# Substitutions at a helix-and-loop site on a Leptolinea Fido domain-containing protein

The target is a Fido domain-containing protein from Leptolinea, and the binder is an 83-residue helical miniprotein. Structures and binding outcomes alike are computed here, not measured.

The site poses a mixed chemical problem. Target helices offer greasy side chains (Leu11, Phe12, Leu30) beside histidines (His14, His15) and basic residues (Arg16, Arg19, Lys34). Adjoining loops add a glycine-rich stretch containing Asp24 and Ile25, then Leu27, Phe70 and Leu71. A binder has to cover the hydrophobic surface while answering the polar and charged groups within it.

Each trial alters the incumbent, the best design so far. Substitutions are carried forward only when the new design is predicted to bind better.

Target sequence: MTLYLTPQQVLFIHHRLMRETGGDIGLRDLNSLKTVLTRPGQLEKEKELYPGLYKKSAVLLDGLVKEHPFLEGNKRTAIAAVDLFLRINGQRLAADEMEMVRFVRKCAGSPVSLEFITAWVWQYARPLRPVNIASPSTV

Starting binder sequence: MSDDIEFLFSILSPENRARAEQYKDELLSLDPGSPEFRRVANELLDFLEENISNEAGDIAIYAILSGLSKKQRKVFNAVLRRR

A model of the two together, with the target as the first chain:
Amino acid sequence: MTLYLTPQQVLFIHHRLMRETGGDIGLRDLNSLKTVLTRPGQLEKEKELYPGLYKKSAVLLDGLVKEHPFLEGNKRTAIAAVDLFLRINGQRLAADEMEMVRFVRKCAGSPVSLEFITAWVWQYARPLRPVNIASPSTV
Amino acid sequence: MSDDIEFLFSILSPENRARAEQYKDELLSLDPGSPEFRRVANELLDFLEENISNEAGDIAIYAILSGLSKKQRKVFNAVLRRR
């Protein structure tokens, strides 16, 4: 069963990213954020419109990049949100920072297919390593 | 009161929400270039830090900023960065 991000989780991520980089806190459109976050779990006739963790991740990345729910920091937030989405579902995004920046800029600057993004996520997704039982707070 | 602000403030107690809304209304009434604006912004941030969890306070800031002018948001963000 797939776990999905809440607006509150993404707002928290965005806040931290802006504080770390000196960017401004602010939403452009909360409804756009809500819509983007509900899309990966969307059903059509009781069937998932976007089946599979990596396609769901691609829908999330594309939505955050294209809809610009924040006043700034949308690209960085999109990558961080995909990594968190993977992590709450037992995986992580294992691309290095240069590759993450390169890819999200490509998605923002050109029309890329959902299949192209899905393949990229699949390529860099890795299982989370089991955490030490004495330190269960890793998520 | 918009549904967006209701959603963003929903994690606050009624008492804390009323206080946060009072600060938001005060900021709206002030010139962003004034010392009073910066003072009230710091009082709001102190209030959030002292009375509300870090996660809830971070989210509440989005509700407060949603009604401010561009200049007010810019000054508020400058105050926030100095903390």

## Trial 1: D58E/N77S

It is D58E/N77S whose consequences for binding are reported here: predicted binding worsens greatly. In the incumbent, Asp58 on binder helix 4 packs on target His15, while Asn77 on helix 5 packs on target Asp24 and Ile25 and hydrogen-bonds to the backbone of Ile25. The variant has no reliable modelled placement. Serine's shorter side chain may be unable to replace asparagine's contacts, but the two changes are not separated.

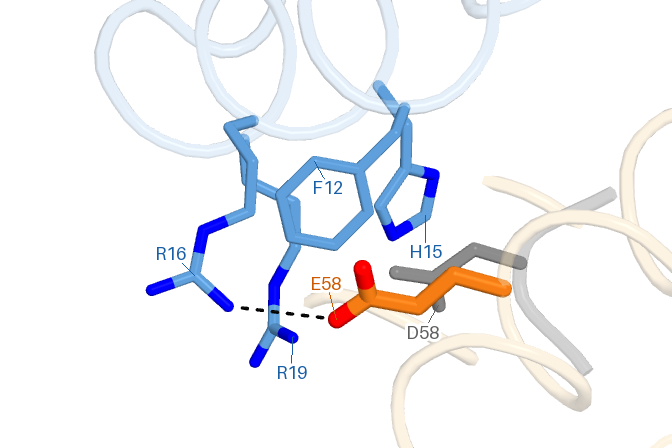
Close-up of D58E, with the old side chain gray, the new one orange and target residues Phe12, His15, Arg16 and Arg19 blue. Throughout, dashed lines are the polar contacts of just the one model drawn; the discussion ignores those that don't recur across predictions.

## Trial 2: N77D/R81A

The predicted outcome for N77D/R81A, with the incumbent as the point of comparison, is a large loss. Binder Arg81, on helix 5, packs on target Gly22 and forms a salt bridge with target Asp24; Asn77 is its neighbor at the same loop. No dependable pose emerges for the variant. A likely reason is charge: one substitution adds an acid near Asp24 and the other removes a base.

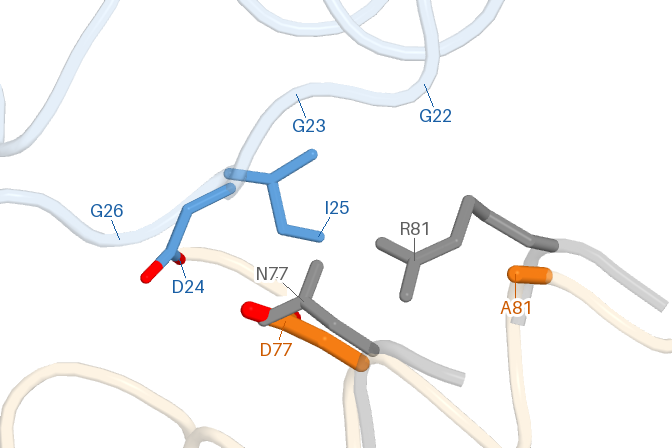
Close-up of N77D and R81A beside target residues Gly22 to Gly26.

## Trial 3: Y62L/R73I

Binding with Y62L/R73I is predicted to worsen greatly. Binder Tyr62, on helix 4, hydrogen-bonds to target His14 and to the backbone of Leu11 and His15, and packs on Leu11, His14, His15, Ile25, Gly26, Leu27 and Phe70. Leu62 keeps only Leu11, Ile25 and Gly26. Residue 73, on helix 5, packs on target Leu71 before and after, while Arg81 loses Gly22. Leucine's inability to hydrogen-bond through its side chain probably contributes.

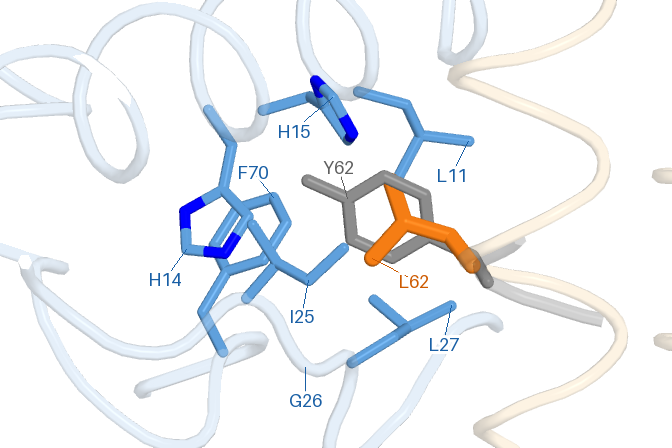
Close-up of Y62L among target residues Leu11, His14, His15, Ile25, Gly26, Leu27 and Phe70.

## Trial 4: F7T/Y62R

Set against the incumbent, F7T/Y62R is predicted to underperform it by a wide margin. Binder Phe7, on helix 1, packs on target Pro7, Gln8, Leu30 and Lys34; Tyr62 makes the broad contacts already described. With both aromatics gone, the model settles on no trustworthy interface. Threonine is smaller and more polar than phenylalanine, and arginine brings positive charge towards histidines, so either could plausibly hurt.

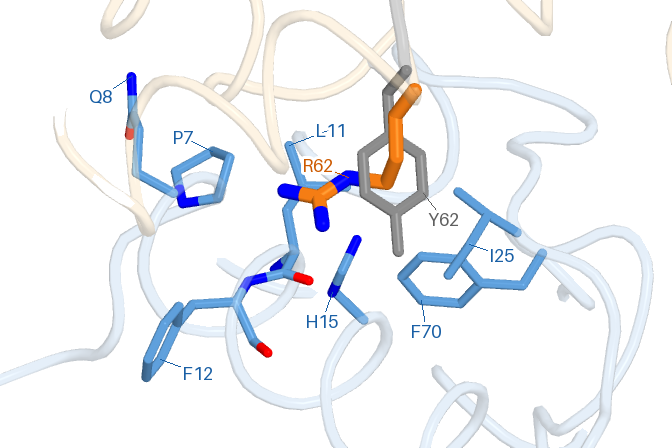
Close-up of Y62R, laid onto the earlier design's pose, with target residues Pro7, Gln8, Leu11, Phe12, His15, Ile25 and Phe70.

## Trial 5: Y62Q/R81H

It is Y62Q/R81H whose consequences are reported here: predicted binding worsens greatly. Glutamine can still hydrogen-bond but lacks tyrosine's aromatic ring, and histidine is a weaker base than the arginine that pairs with target Asp24. The prediction gives no settled pose, so the loss cannot be divided between helix 4 and helix 5.

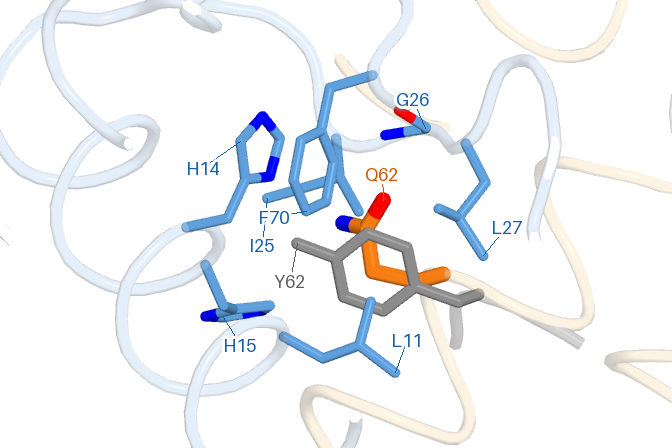
Close-up of Y62Q, laid onto the earlier design's pose, with target residues Leu11, His14, His15, Ile25, Gly26, Leu27 and Phe70.

## Trial 6: I59L/Y62W

The predicted outcome for I59L/Y62W, compared with the incumbent, is a large loss. Binder Ile59, one helix 4 turn before Tyr62, packs on target Gln8 and Leu11. Leucine is a close match in size and greasiness, whereas tryptophan is bulkier than tyrosine. That extra bulk may be poorly tolerated, although the model offers no firm pose in which to check it.

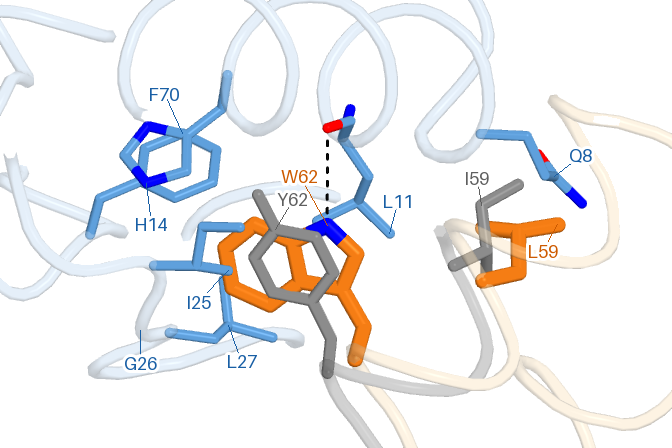
Close-up of Y62W and I59L with target residues Gln8, Leu11, His14, Ile25, Gly26, Leu27 and Phe70.

## Trial 7: L65K/L80F

Binding with L65K/L80F is predicted to worsen greatly. Binder Leu65, on helix 4, packs on target Ile25, and Leu80, on helix 5, packs on target Arg19. Neither contact can be confirmed in the variant, whose placement is uncertain. Lysine puts a charge where a greasy side chain had met isoleucine, a plausible cost; the effect of the larger phenylalanine remains unresolved.

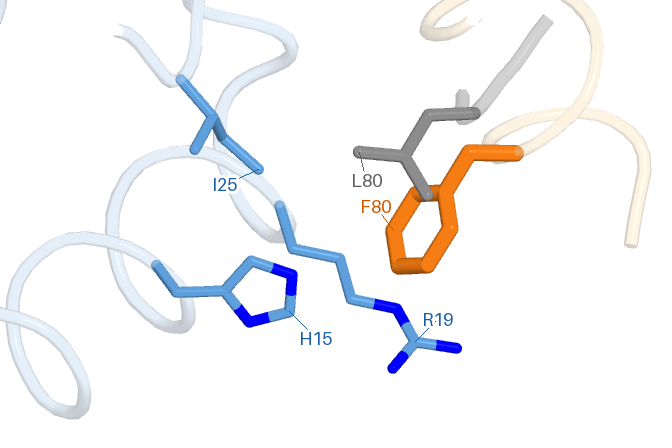
Close-up of L80F with target residues His15, Arg19 and Ile25.

## Trial 8: L65A/N77S

Set against the incumbent, L65A/N77S is predicted to fall far short. Both original side chains, Leu65 and Asn77, pack on target Ile25, and Asn77 also hydrogen-bonds to its backbone. Both replacements are smaller, so reduced coverage of Ile25 is a reasonable inference. Again the model commits to no pose, and the pair does not show which change matters more.

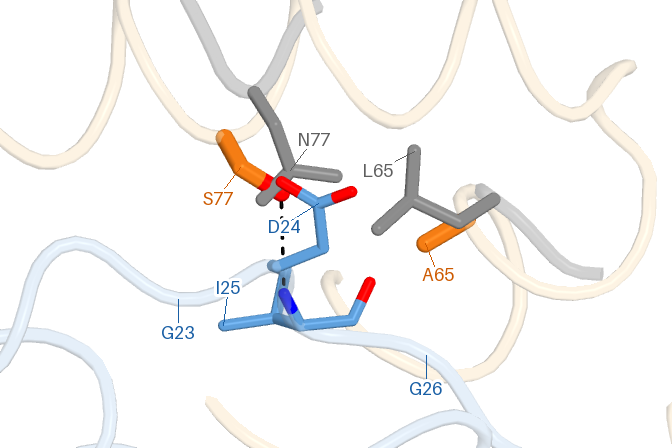
Close-up of N77S and L65A with target residues Gly23, Asp24, Ile25 and Gly26.

## Trial 9: D58A/I59L

It is D58A/I59L whose consequences are reported here: binding is predicted to improve. Ala58 packs on target Phe12 as well as His15, where Asp58 had met only His15. Leu59 keeps the contacts of Ile59 with target Gln8 and Leu11. A small, uncharged residue may suit the aromatic Phe12 better than an acid, though the gain belongs to the pair. Both substitutions are carried forward.

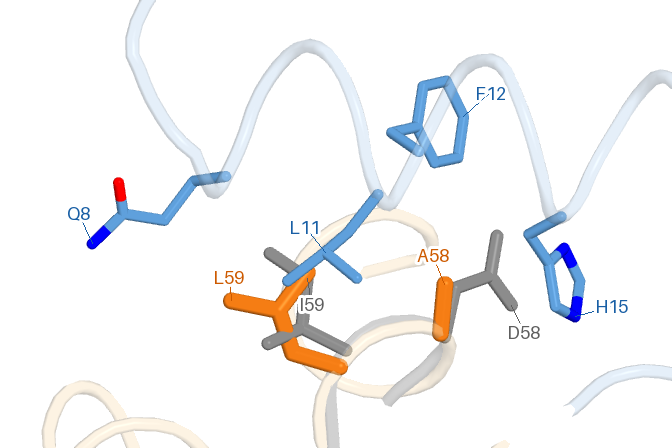
Close-up of I59L and D58A with target residues Gln8, Leu11, Phe12 and His15.

## Trial 10: Y62V/L80K

The predicted outcome for Y62V/L80K, with the new incumbent as reference, is a large loss. Valine has neither the ring nor the hydroxyl of Tyr62. Leu80 packs on target Arg19 and hydrogen-bonds to it through the binder's backbone; lysine would bring like charge to that arginine. Either change could be costly, and no convincing pose is available to tell them apart.

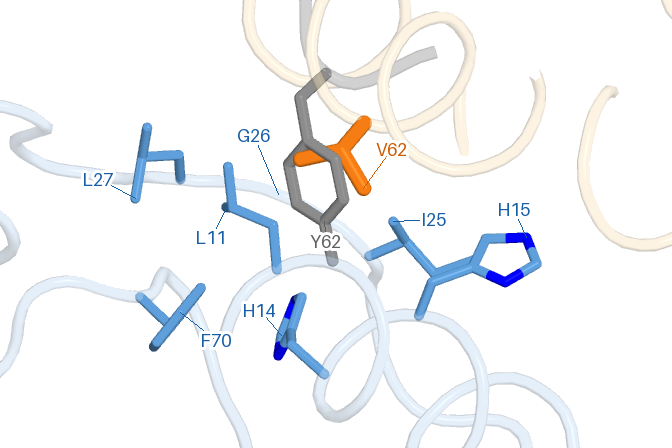
Close-up of Y62V with target residues Leu11, His14, His15, Ile25, Gly26, Leu27 and Phe70.

## Trial 11: D4E/Y62D

Binding with D4E/Y62D is predicted to worsen greatly. Binder Asp4, on helix 1, packs on target Leu30, and glutamate preserves its charge while adding length. Aspartate at position 62 is the more drastic change, replacing a large aromatic with a small acid at a largely greasy patch. That may explain much of the loss, but the uncertain pose leaves the shares open.

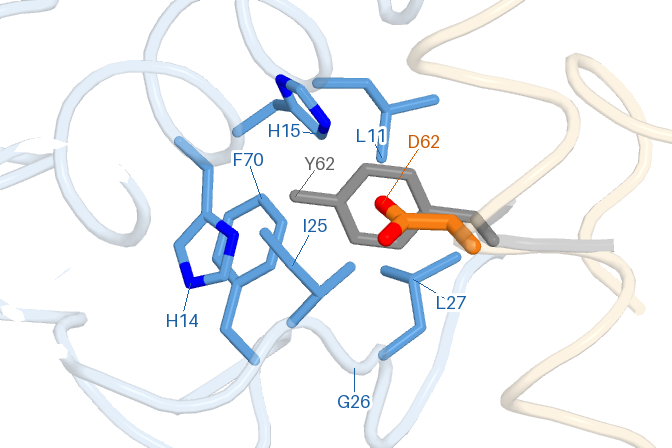
Close-up of Y62D, laid onto the earlier design's pose, with target residues Leu11, His14, His15, Ile25, Gly26, Leu27 and Phe70.

## Trial 12: E55G/A58E

Set against the incumbent, E55G/A58E is predicted to underperform it. Binder Glu55, on helix 4, packs on target Phe12; Gly55 scarcely reaches it. Glu58 keeps target His15 but gives up the Phe12 contact made by Ala58. Both changes therefore reduce cover over Phe12, a likely contributor to the loss.

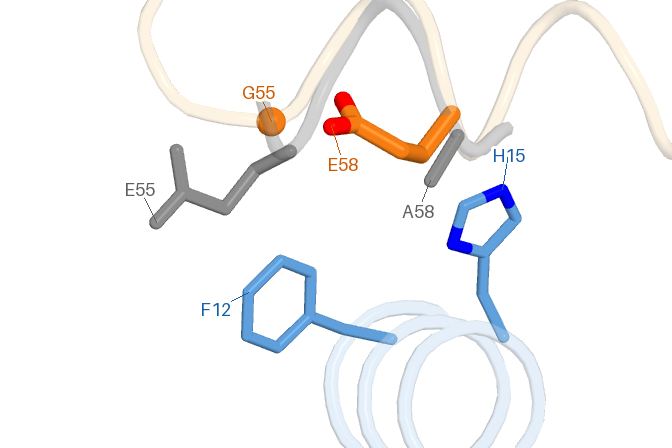
Close-up of A58E and E55G with target residues Phe12 and His15.

## Trial 13: Y62E/R73A

It is Y62E/R73A whose consequences are reported here: predicted binding worsens greatly. Glu62 retains a hydrogen bond to target His14 and packing on Leu11 and Ile25, but loses the other Tyr62 contacts. Arg73 had only grazed target Leu71, and Ala73 has no lasting contact. Binder Ile61 newly packs on His15, evidently without compensating. The missing aromatic surface is a probable factor.

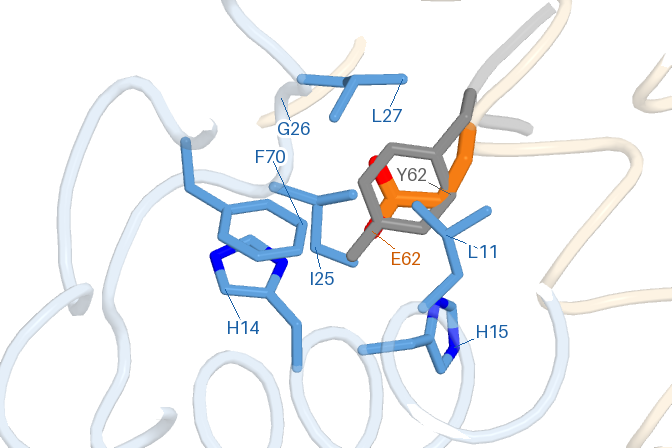
Close-up of Y62E with target residues Leu11, His14, His15, Ile25, Gly26, Leu27 and Phe70.

## Trial 14: E55Q/R73E

The predicted outcome for E55Q/R73E, compared with the incumbent, is a large loss. The binder shifts on the target. Gln55 loses Phe12, Glu73 makes no lasting contact, and elsewhere Lys74 loses its salt bridge with target Asp24 and Arg81 its packing on Gly22. Reversing the charge at position 73 may disfavor the side facing Asp24, but E55Q is not excluded as a cause.

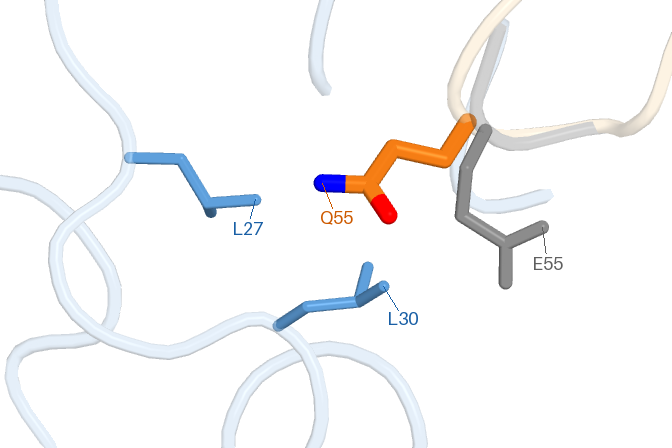
Close-up of E55Q, with the old binder laid onto the new pose and target residues Leu27 and Leu30 shown.

## Trial 15: N77F/L80V

Binding with N77F/L80V is predicted to worsen greatly. Phe77 packs on target Met18, Arg19 and Ile25 but loses Asp24 and the hydrogen bond to the Ile25 backbone. Val80 keeps both of Leu80's interactions with Arg19. Nearby, Arg73 gains a salt bridge with Asp24 as Lys74 loses one, and Tyr62 loses Gly26 and Phe70. Phenylalanine's nonpolar side chain cannot replace asparagine's hydrogen bond, which may be part of the cost.

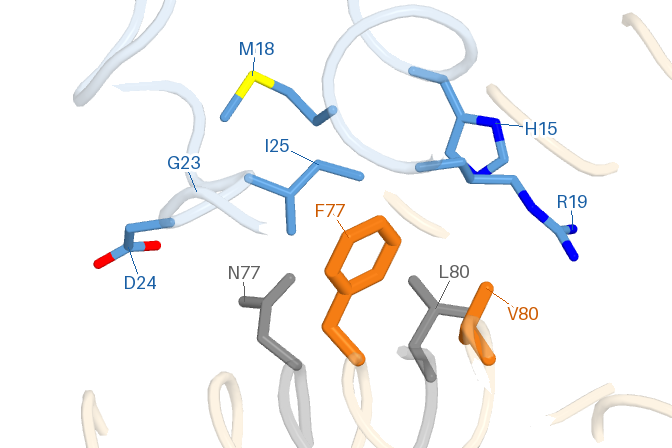
Close-up of N77F and L80V with target residues His15, Met18, Arg19, Gly23, Asp24 and Ile25.

## Trial 16: F7W/N54E

Set against the incumbent, F7W/N54E is predicted to outperform it. Trp7 keeps every target contact of Phe7 and adds Leu11. On helix 4, Glu54 packs on target Phe12, which Asn54 had merely grazed. Tryptophan's larger aromatic surface plausibly helps, but the two contributions are not isolated. Both substitutions are carried forward.

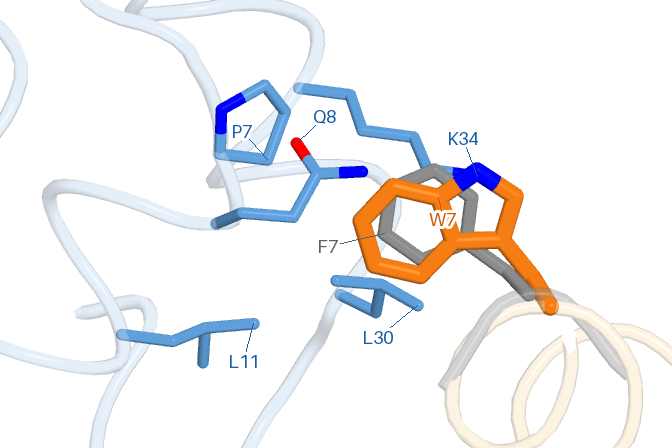
Close-up of F7W with target residues Pro7, Gln8, Leu11, Leu30 and Lys34.

## Trial 17: D4S/K74N

It is D4S/K74N whose consequences are reported here: binding is predicted to worsen. Ser4 still packs on target Leu30. On helix 5, Asn74 hardly meets target Asp24, with which Lys74 had formed a salt bridge. Loss of that charge pairing is the likelier cause, despite a regained backbone hydrogen bond from Leu80 to Arg19.

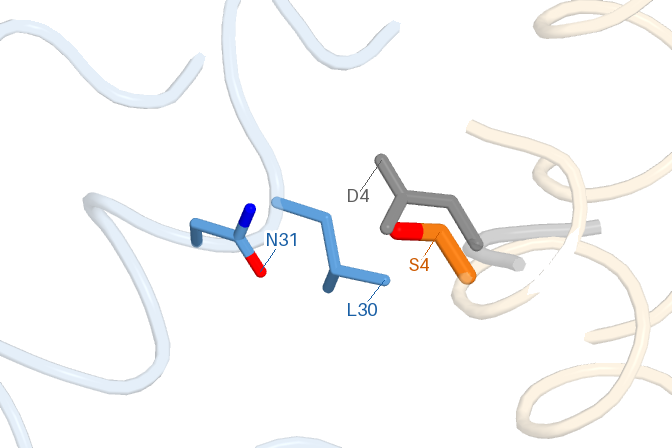
Close-up of D4S with target residues Leu30 and Asn31.

## Trial 18: Y62H/S66L

The predicted outcome for Y62H/S66L, with the incumbent as the point of comparison, is a gain. His62 keeps the hydrogen bond to the Leu11 backbone and packing on target Leu11, His14, Ile25 and Phe70, but gives up Tyr62's other contacts. Leu66, also on helix 4, packs on target Leu27, where Ser66 had no lasting contact. The added greasy contact may help; the contacts alone do not show why it should outweigh those lost. Both substitutions are carried forward.

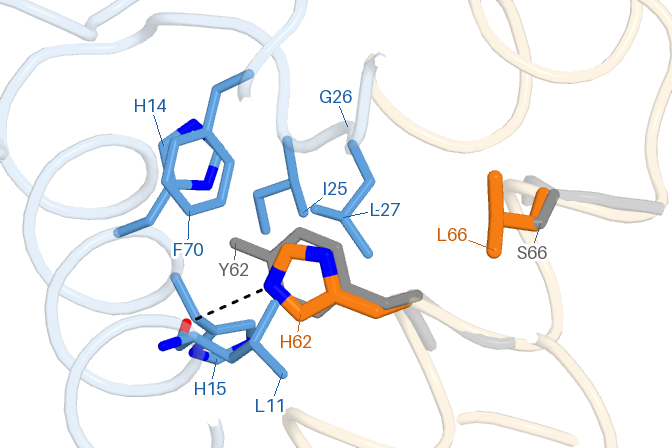
Close-up of Y62H and S66L with target residues Leu11, His14, His15, Ile25, Gly26, Leu27 and Phe70.

## Trial 19: L8G/R83V

Binding with L8G/R83V is predicted to worsen greatly. Binder Leu8, on helix 1, lies at the fringe of target Leu11, Leu27 and Leu30; Gly8 has no lasting contact. Residue 83, in the terminal loop, only grazes Arg19 either way. His62 loses Phe70, Leu80 loses its packing on Arg19 and Arg81 loses Gly22. Glycine removes a greasy side chain and tends to loosen helices, a plausible source of these wider losses.

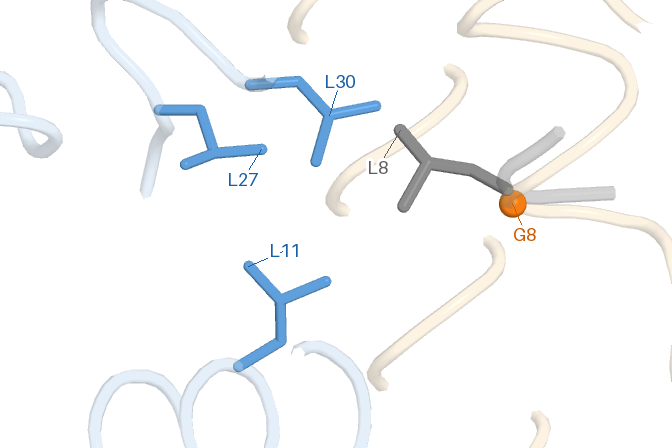
Close-up of L8G with target residues Leu11, Leu27 and Leu30.

## The final design

The best design overall is the incumbent from trial 18, carrying F7W/N54E/D58A/I59L/Y62H/S66L. It is predicted to bind far better than the starting design, with a confidently modelled interface.

Final binder sequence: MSDDIEWLFSILSPENRARAEQYKDELLSLDPGSPEFRRVANELLDFLEENISEEAGALAIHAILLGLSKKQRKVFNAVLRRR

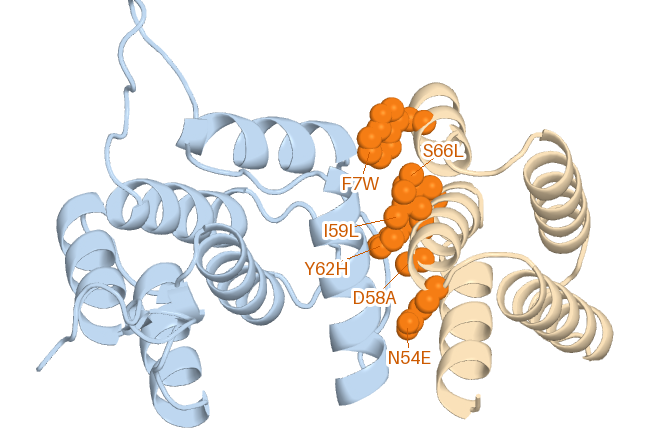
The whole final complex, with the target pale blue, the binder pale orange and the side chains that differ from the start shown as orange spheres.

## What this target wants from a binder

The predictions favor a greasy helix 4 face with selected polar groups. Position 62 is the most thoroughly tested: tyrosine serves well and histidine appears in a better design, whereas sets containing leucine, valine, tryptophan, glutamine, arginine, aspartate or glutamate there all lose heavily. An aromatic ring that can also hydrogen-bond fits this pattern, though every set included a second change. Around it, leucines at 59, 65 and 66 suit target Leu11, Ile25 and Leu27, and a small alanine at 58 is preferable to an acid. Glutamate at 54 and 55 is worth keeping over Phe12.

On helix 1, a large aromatic at position 7, tryptophan in the best design, covers the patch around Leu30, and Leu8 is best retained. On helix 5, the predictions favor Asn77 for the Ile25 backbone, Leu80 beside Arg19, and basic Lys74 and Arg81 facing Asp24. What to avoid is added acid near Asp24, lysine in the greasy contacts at 65 or beside Arg19 at 80, and trimming the side chains that cover Phe12 and Ile25. Because the substitutions came in pairs, these are leanings for each position, not isolated effects.